Biochemist: The target is an NAD-dependent epimerase/dehydratase family protein from Microbacterium lacticum: MSNDDAPAVFVTGATGDVGSAVVRHLQAKGQRVVGAVRPGSSARLLDGVEAREFAFGPDVAAHRAALAGCDRLFLLRPPAIEDVQRQLFPVIDAALDTGIRQIV

The starting nanobody, numbered sequentially along its chain, is: QVQLQESGGGLVQPGGSLRLSCAASGDTSTLRIIGWYRQSPGKQRELVATIVIIGVTDHVYSVKGRFTISRENAKNAWYLQMNSLKPEDTGVYYCHAYLRGGGESWGQGTQVTVSS

This is the structural model for those sequences.
Amino acid sequence: MSNDDAPAVFVTGATGDVGSAVVRHLQAKGQRVVGAVRPGSSARLLDGVEAREFAFGPDVAAHRAALAGCDRLFLLRPPAIEDVQRQLFPVIDAALDTGIRQIV
Amino acid sequence: QVQLQESGGGLVQPGGSLRLSCAASGDTSTLRIIGWYRQSPGKQRELVATIVIIGVTDHVYSVKGRFTISRENAKNAWYLQMNSLKPEDTGVYYCHAYLRGGGESWGQGTQVTVSS
């Protein structure tokens, strides 16, 4: 986890059914993975997966911090996002600022 | 600032097709996301399609299968291709830009009317 030099894949929804499967596949391929967990959650991810607090929303600075050291974003959207301009677009903005080069 | 100008709206019969255009001018280096929204009479403005300004459209979750957003190659212009149009598609269509840092810009809108 202390490797600021090693790029990681950031996975939103990492504790959900789809997200956990994505994390497992990425780990099996030797990728460094950072999994998103909801703020204040005590949820644990698989061994070797860094957890970072993350929630969709307007706070671009928080998103930049969460995405630090990642070069890819696996963007799993929760089905309840109704205001993409306030909840989703700021995440994409932050991702492009932090050097994310691939959004899946 | 970024200015957006829509064009291509008009009257079309049900089952027809229409291509809307959005041209951006001004400080276009700040563009992050282009979207199309529509407002039908008596309804709220709703998202139709988005494209992230790296040429990827797979991040749009509200796009109808009959509508396709694309970027004109090497230009600051984007299209909304609308196929198999229905009367319920009638409304004013707005181009929207989300800018780096959270700024936004809207076009003035172009009317689409689907009527027999």

Structural biologist: Every structure and outcome here is a computed prediction, with no laboratory measurement behind it.

Biochemist: In which direction does Thr28→Val/Arg100→Lys in the nanobody push binding?

Structural biologist: Downward, by prediction. Arg100 in CDR3 forms a salt bridge with the target's Asp97, whereas lysine only grazes Asp93 and Asp97. Binder His96 also loses its packing against target Gln85. Position 28 in CDR1 makes no lasting contact either way, so I suspect the lost bridge, though the mutations come together.

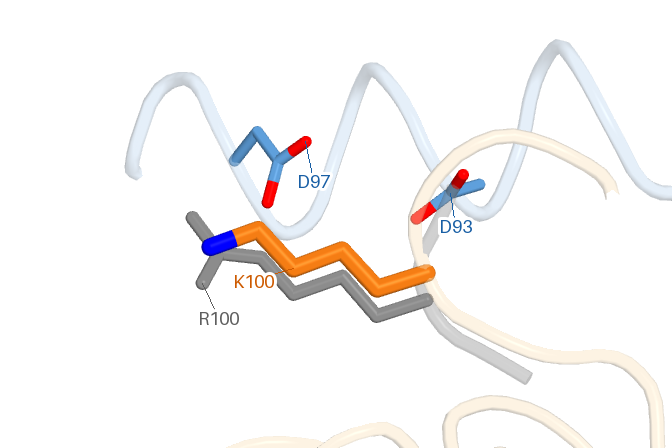
Arg100→Lys near target Asp93 and Asp97, with the old side chain gray, the new one orange and target residues blue. In every panel, a dashed line is a polar contact in that particular model; the description keeps to bonds found in a majority of the models.

Biochemist: Would Val56→Tyr hurt how this binder sticks to the target?

Structural biologist: Yes, it's predicted to hurt badly. Val56 in CDR2 has no stable hold on the target, and with tyrosine the binder can't be placed reliably. The contacts don't explain why.

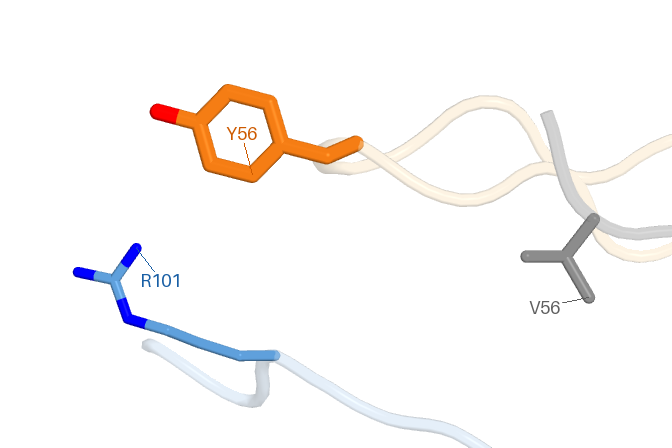
Val56→Tyr near target Arg101, with the candidate overlaid on the earlier pose.

Biochemist: Does Asp58→Leu weaken binding?

Structural biologist: Yes, the predicted loss is large. Asp58, also in CDR2, has no consistent target partner, yet the leucine candidate's position is uncertain. No broken contact at 58 accounts for that.

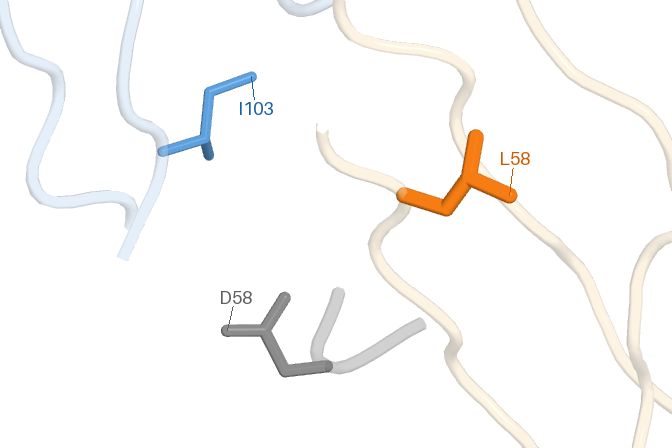
Asp58→Leu near target Ile103, with the candidate overlaid on the earlier pose.

Biochemist: Which way does Arg32→Asn move binding?

Structural biologist: Sharply downward in the prediction. Arg32 in CDR1 forms salt bridges with Asp93 and Asp97 on a target helix while resting against Leu96. Short, neutral asparagine offers neither the reach nor the charge, which probably explains why no dependable arrangement emerges.

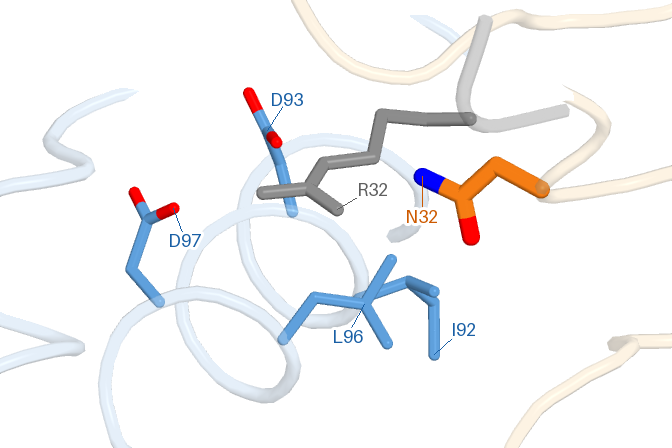
Arg32→Asn beside target Ile92, Asp93, Leu96 and Asp97.

Biochemist: Would Ile33→Asp/Ile54→Trp hurt the interaction?

Structural biologist: Yes, a steep drop is expected. Ile33 in CDR1 nestles against target Phe89 and Ile92, and Ile54 in CDR2 against Leu96. The candidate has no trustworthy placement. Aspartate would be costly to bury on that greasy surface and tryptophan may crowd its neighbors, but I can't apportion the blame.

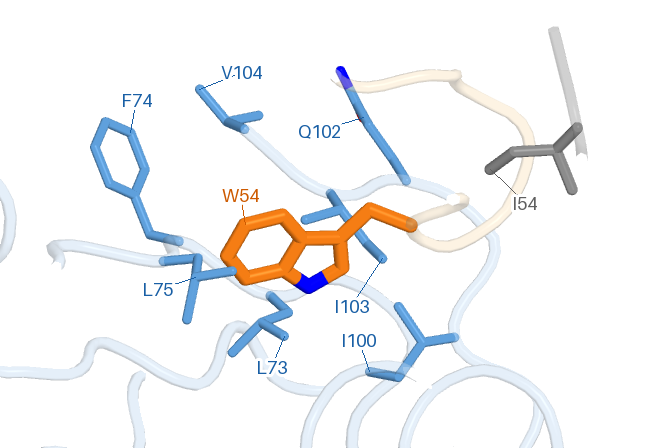
Ile54→Trp overlaid on the earlier pose, near target residues including Leu75, Ile100, Gln102 and Ile103.

Biochemist: Does Arg32→His/Arg100→Asp weaken binding?

Structural biologist: Yes, severely, as modelled, and the docking becomes uncertain. Both arginines pair with the target's acidic patch at Asp93 and Asp97. Histidine is shorter and mostly neutral, while aspartate brings a repelling charge, so either mutation could contribute.

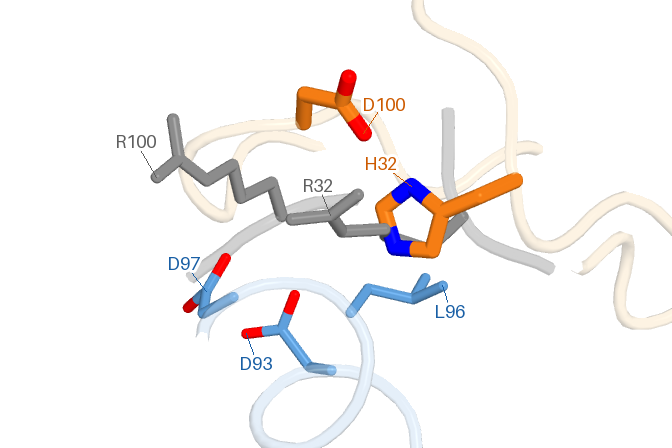
Arg32→His/Arg100→Asp facing target Asp93, Leu96 and Asp97.

Biochemist: In which direction does Tyr98→Ser push binding?

Structural biologist: Far downward, the prediction says. Tyr98 in CDR3 lies against target Phe89 and Asp93, and with serine no convincing complex forms. Serine is probably too small to cover that part of the helix.

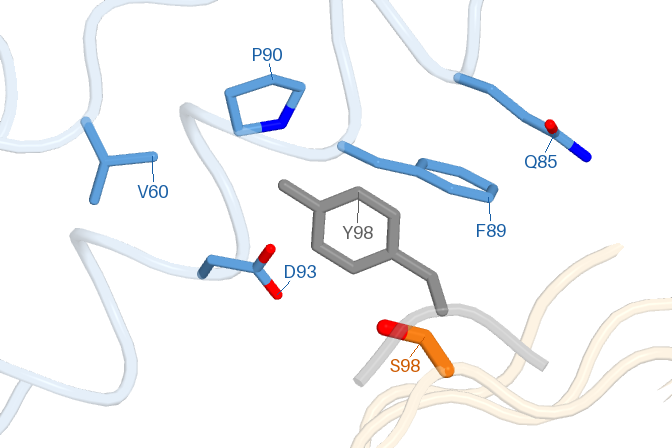
Tyr98→Ser near target Gln85, Phe89, Pro90 and Asp93.

Biochemist: Would Arg100→His hurt the binder's grip?

Structural biologist: Yes, it's predicted to hurt, and the binder's placement becomes doubtful. Histidine is a poor substitute in the salt bridge to target Asp97. As with the lysine candidate, this suggests that arginine's long, charged side chain helps the starting design.

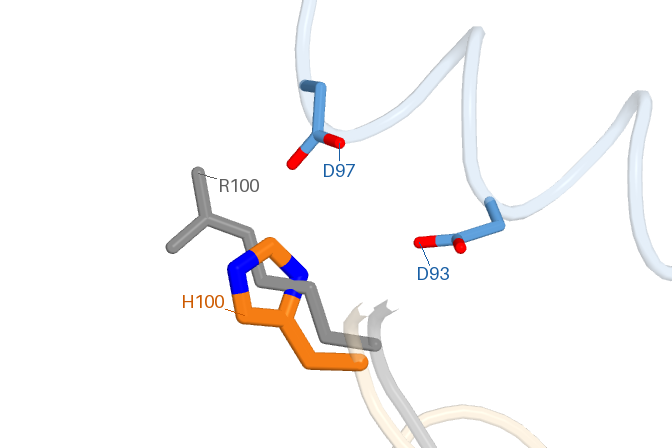
Arg100→His near target Asp93 and Asp97.

Biochemist: Does Tyr98→Arg weaken binding?

Structural biologist: No, it's predicted to strengthen it, making this candidate the incumbent. Arginine keeps tyrosine's contact with target Phe89 and adds a salt bridge to Asp93. That apparently outweighs losses elsewhere in CDR3: His96's packing against target Gln85, Arg100's bridge to Asp97, and Gly101's backbone hydrogen bond to Asp93. So the Arg100 bridge isn't indispensable.

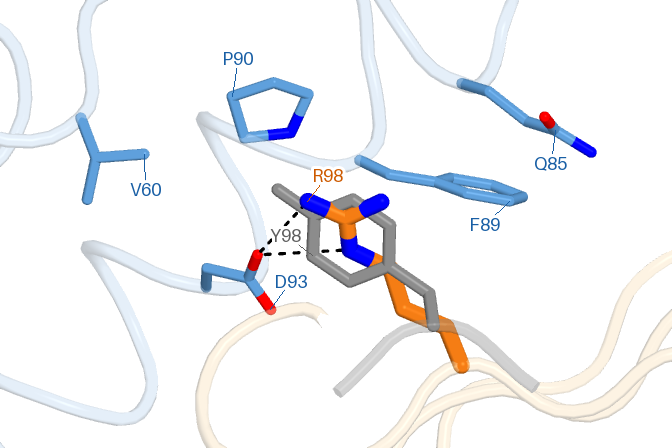
Tyr98→Arg beside target Gln85, Phe89, Pro90 and Asp93.

Biochemist: With Arg98 in place, where does Val52→Thr send binding?

Structural biologist: Steeply downward, by prediction. Both side chains at this CDR2 position touch target Ile92, but threonine swaps a methyl for a hydroxyl, plausibly a poor match for a hydrocarbon neighbor. The loop's contacts also shift. Binder Ile53 meets target Leu96, Val56 meets Ile103, and Asp58 bridges to Arg77, while Ile54 leaves target Arg101 and His59 stops packing against Ile103. New contacts don't guarantee a gain.

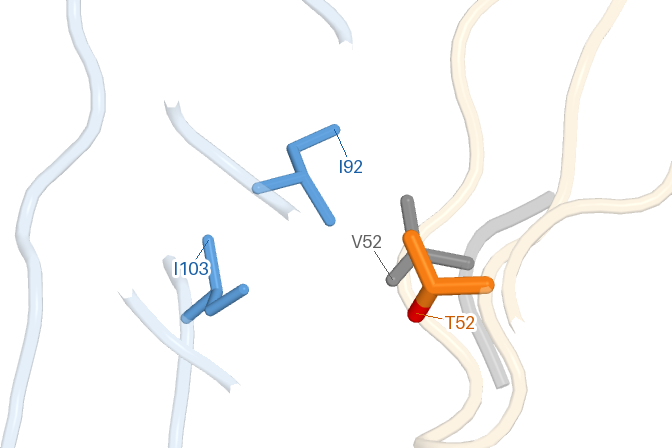
Val52→Thr near target Ile92 and Ile103.

Biochemist: Would Val56→Tyr hurt on the Arg98 incumbent?

Structural biologist: Yes, weaker binding is expected. Neither valine nor tyrosine holds the target steadily, while framework Leu47 loses target Val84 and His59 loses its packing against Ile103. The ring may disturb the binder's seating without giving anything back.

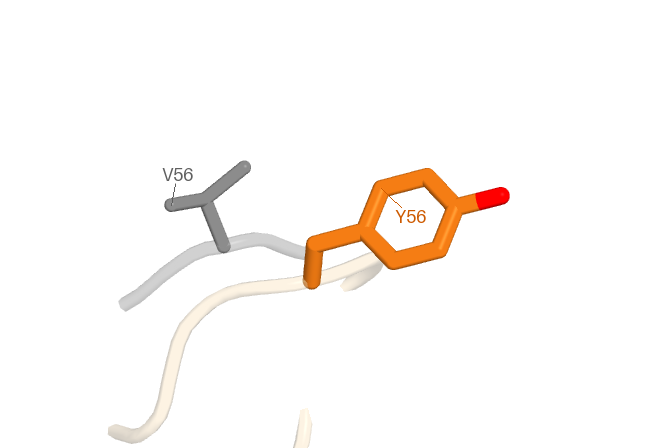
Val56→Tyr, with the old binder overlaid on the new pose and no target residue close enough to draw.

Biochemist: Does Val56→Tyr/Arg98→His weaken binding?

Structural biologist: No, computed binding improves, and both mutations enter the incumbent. His98 lies against target Phe89 and Asp93, replacing arginine's salt bridge with a hydrogen bond to Asp93. Tyr56 still has no regular partner. Since tyrosine alone is unfavorable on this background, histidine probably drives the gain, perhaps by combining a compact ring with a well-placed polar group. The two could also cooperate.

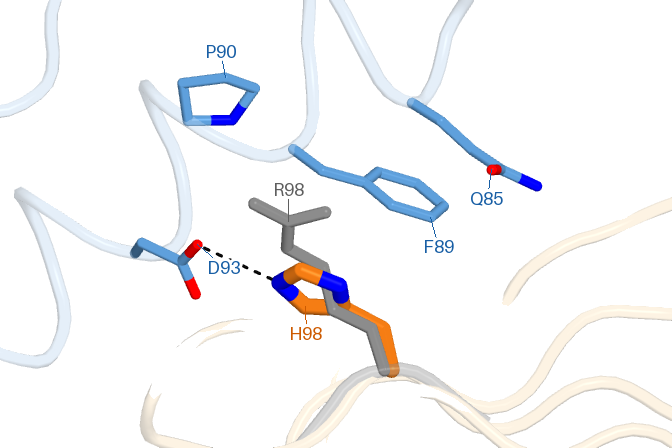
Arg98→His beside target Gln85, Phe89, Pro90 and Asp93.

Biochemist: In which direction does Arg32→Met/His96→Ile push binding?

Structural biologist: A long way downward in the prediction, with no reliable docking. Methionine might still cover target Leu96, but it can't reproduce Arg32's bridges to Asp93 and Asp97. Binder His96 only skims target Gln85 and Phe89 in the incumbent. I suspect the lost charge, given the asparagine result, but isoleucine may contribute.

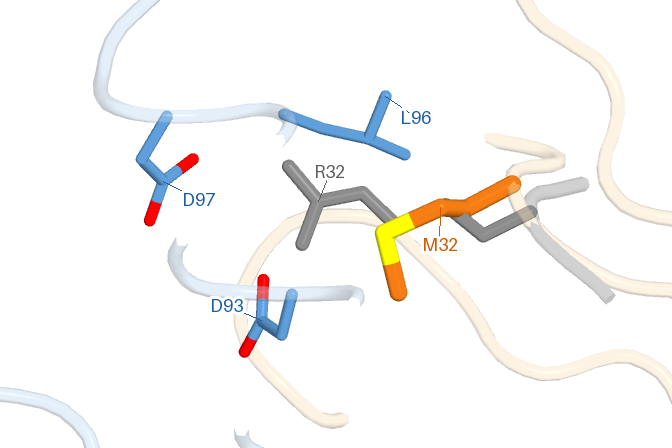
Arg32→Met near target Asp93, Leu96 and Asp97.

Biochemist: Would Asp58→Leu hurt now that Tyr56 and His98 are present?

Structural biologist: No, it should actually help, and this becomes the incumbent. Where aspartate has no steady partner, leucine brushes target Arg77 and Val84. The bigger change is at binder Tyr56, which now settles against Leu75, Ile103 and Val104 on the target's strands. Meanwhile, binder His59 gives up packing against Ile103 and Val104, and Ile54 leaves Ile100. I infer that leucine helps indirectly, letting the tyrosine take over that hydrophobic patch. The same mutation is strongly unfavorable in the starting design, so context matters.

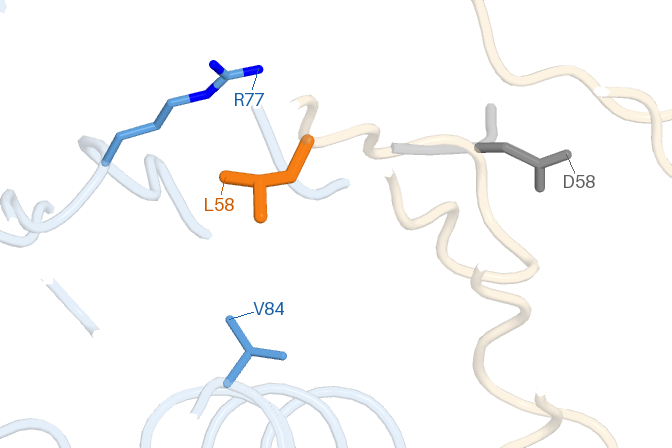
Asp58→Leu near target Arg77 and Val84, with the old binder overlaid on the new pose.

Biochemist: Does Thr57→Trp weaken binding?

Structural biologist: Yes, by a wide predicted margin. Neither residue at this CDR2 position keeps in touch with the target, but neighboring Tyr56 loses target Leu75, Ile103 and Val104. The bulky ring probably reshapes or repositions the loop.

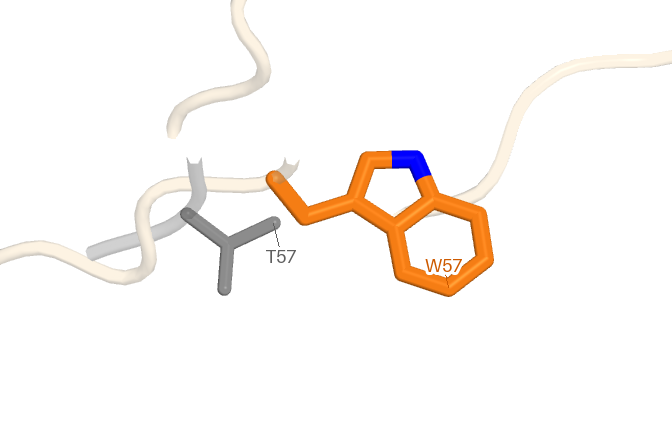
Thr57→Trp, with no target residue close enough to draw.

Biochemist: Which way does Leu58→Ile push binding?

Structural biologist: Nowhere much; the prediction stays about level, so the incumbent keeps leucine. Isoleucine trades glancing contacts with target Arg77 and Val84 for equally faint ones with Ile81 and Leu88. That suggests the exact shape of this hydrophobic side chain matters little.

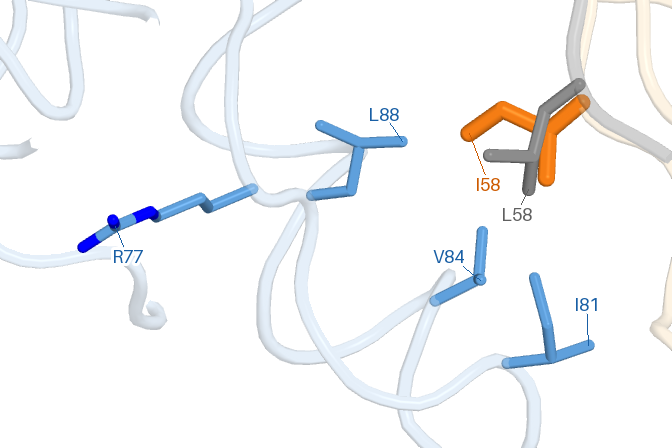
Leu58→Ile among target Arg77, Ile81, Val84 and Leu88.

Biochemist: Would Tyr56→Asp hurt how the binder sticks?

Structural biologist: Yes, it's predicted to hurt greatly. Tyrosine covers target Leu75, Ile103 and Val104, whereas short, charged aspartate finds no lasting partner. Binder His59 returns to Ile103 and Val104, apparently without compensating. That supports the idea that Tyr56 has become an anchor.

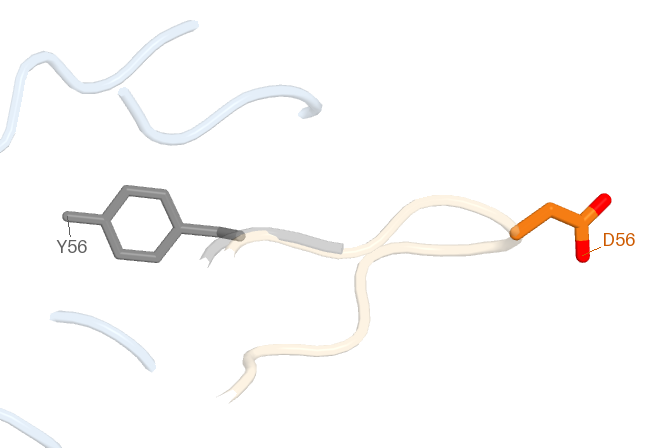
Tyr56→Asp, with the old binder overlaid on the new pose and no target residue close enough to draw.

Biochemist: Which design comes out best overall?

Structural biologist: The one carrying Val56→Tyr/Asp58→Leu/Tyr98→His. Its interface is confidently modelled, and its predicted binding is far better than the starting design's: QVQLQESGGGLVQPGGSLRLSCAASGDTSTLRIIGWYRQSPGKQRELVATIVIIGYTLHVYSVKGRFTISRENAKNAWYLQMNSLKPEDTGVYYCHAHLRGGGESWGQGTQVTVSS

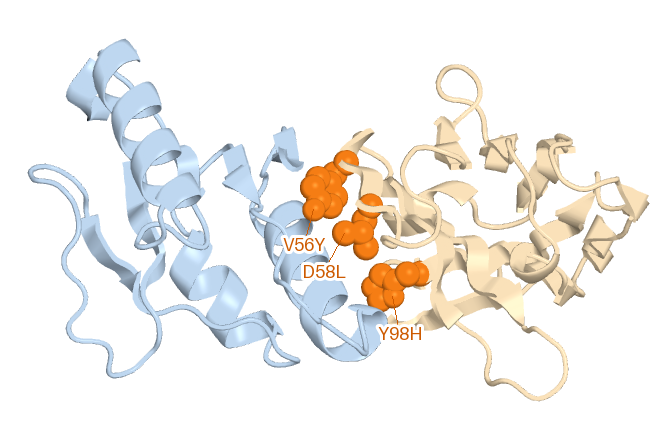
The final complex, with the target pale blue, the binder pale orange and the side chains that differ from the start as orange spheres.

Biochemist: What does this target want from a binder?

Structural biologist: The predictions favor hydrophobic coverage with well-placed polar partners. Along the target's helix, binder Arg32 supplies a long, positive side chain for Asp93 and Asp97. Position 98 does best with a residue that both covers Phe89 and bonds to Asp93, as histidine and arginine do. Binder Ile33 and Thr50 also meet Phe89, while Ile33 and Val52 provide nonpolar contact with Ile92.

Toward the strands, binder Ile54 spans target Leu96, Gln102 and Ile103. The ring of Tyr56 covers Leu75, Ile103 and Val104, but only with leucine or isoleucine at 58 among these candidates. Around the edge, binder Leu47 touches target Val84, Tyr37 hydrogen-bonds to Gln85, and His59 makes a backbone hydrogen bond with Arg77. Framework Lys64 sits near that same arginine, a possible repulsion left unexplored.

The predictions argue against removing the charge at 32, shrinking 98 to serine, putting threonine at 52 or aspartate at 56, and adding tryptophan's bulk at 57. Above all, they favor judging CDR2 mutations alongside the rest of the binder, because residues that are unfavorable alone can help in combination.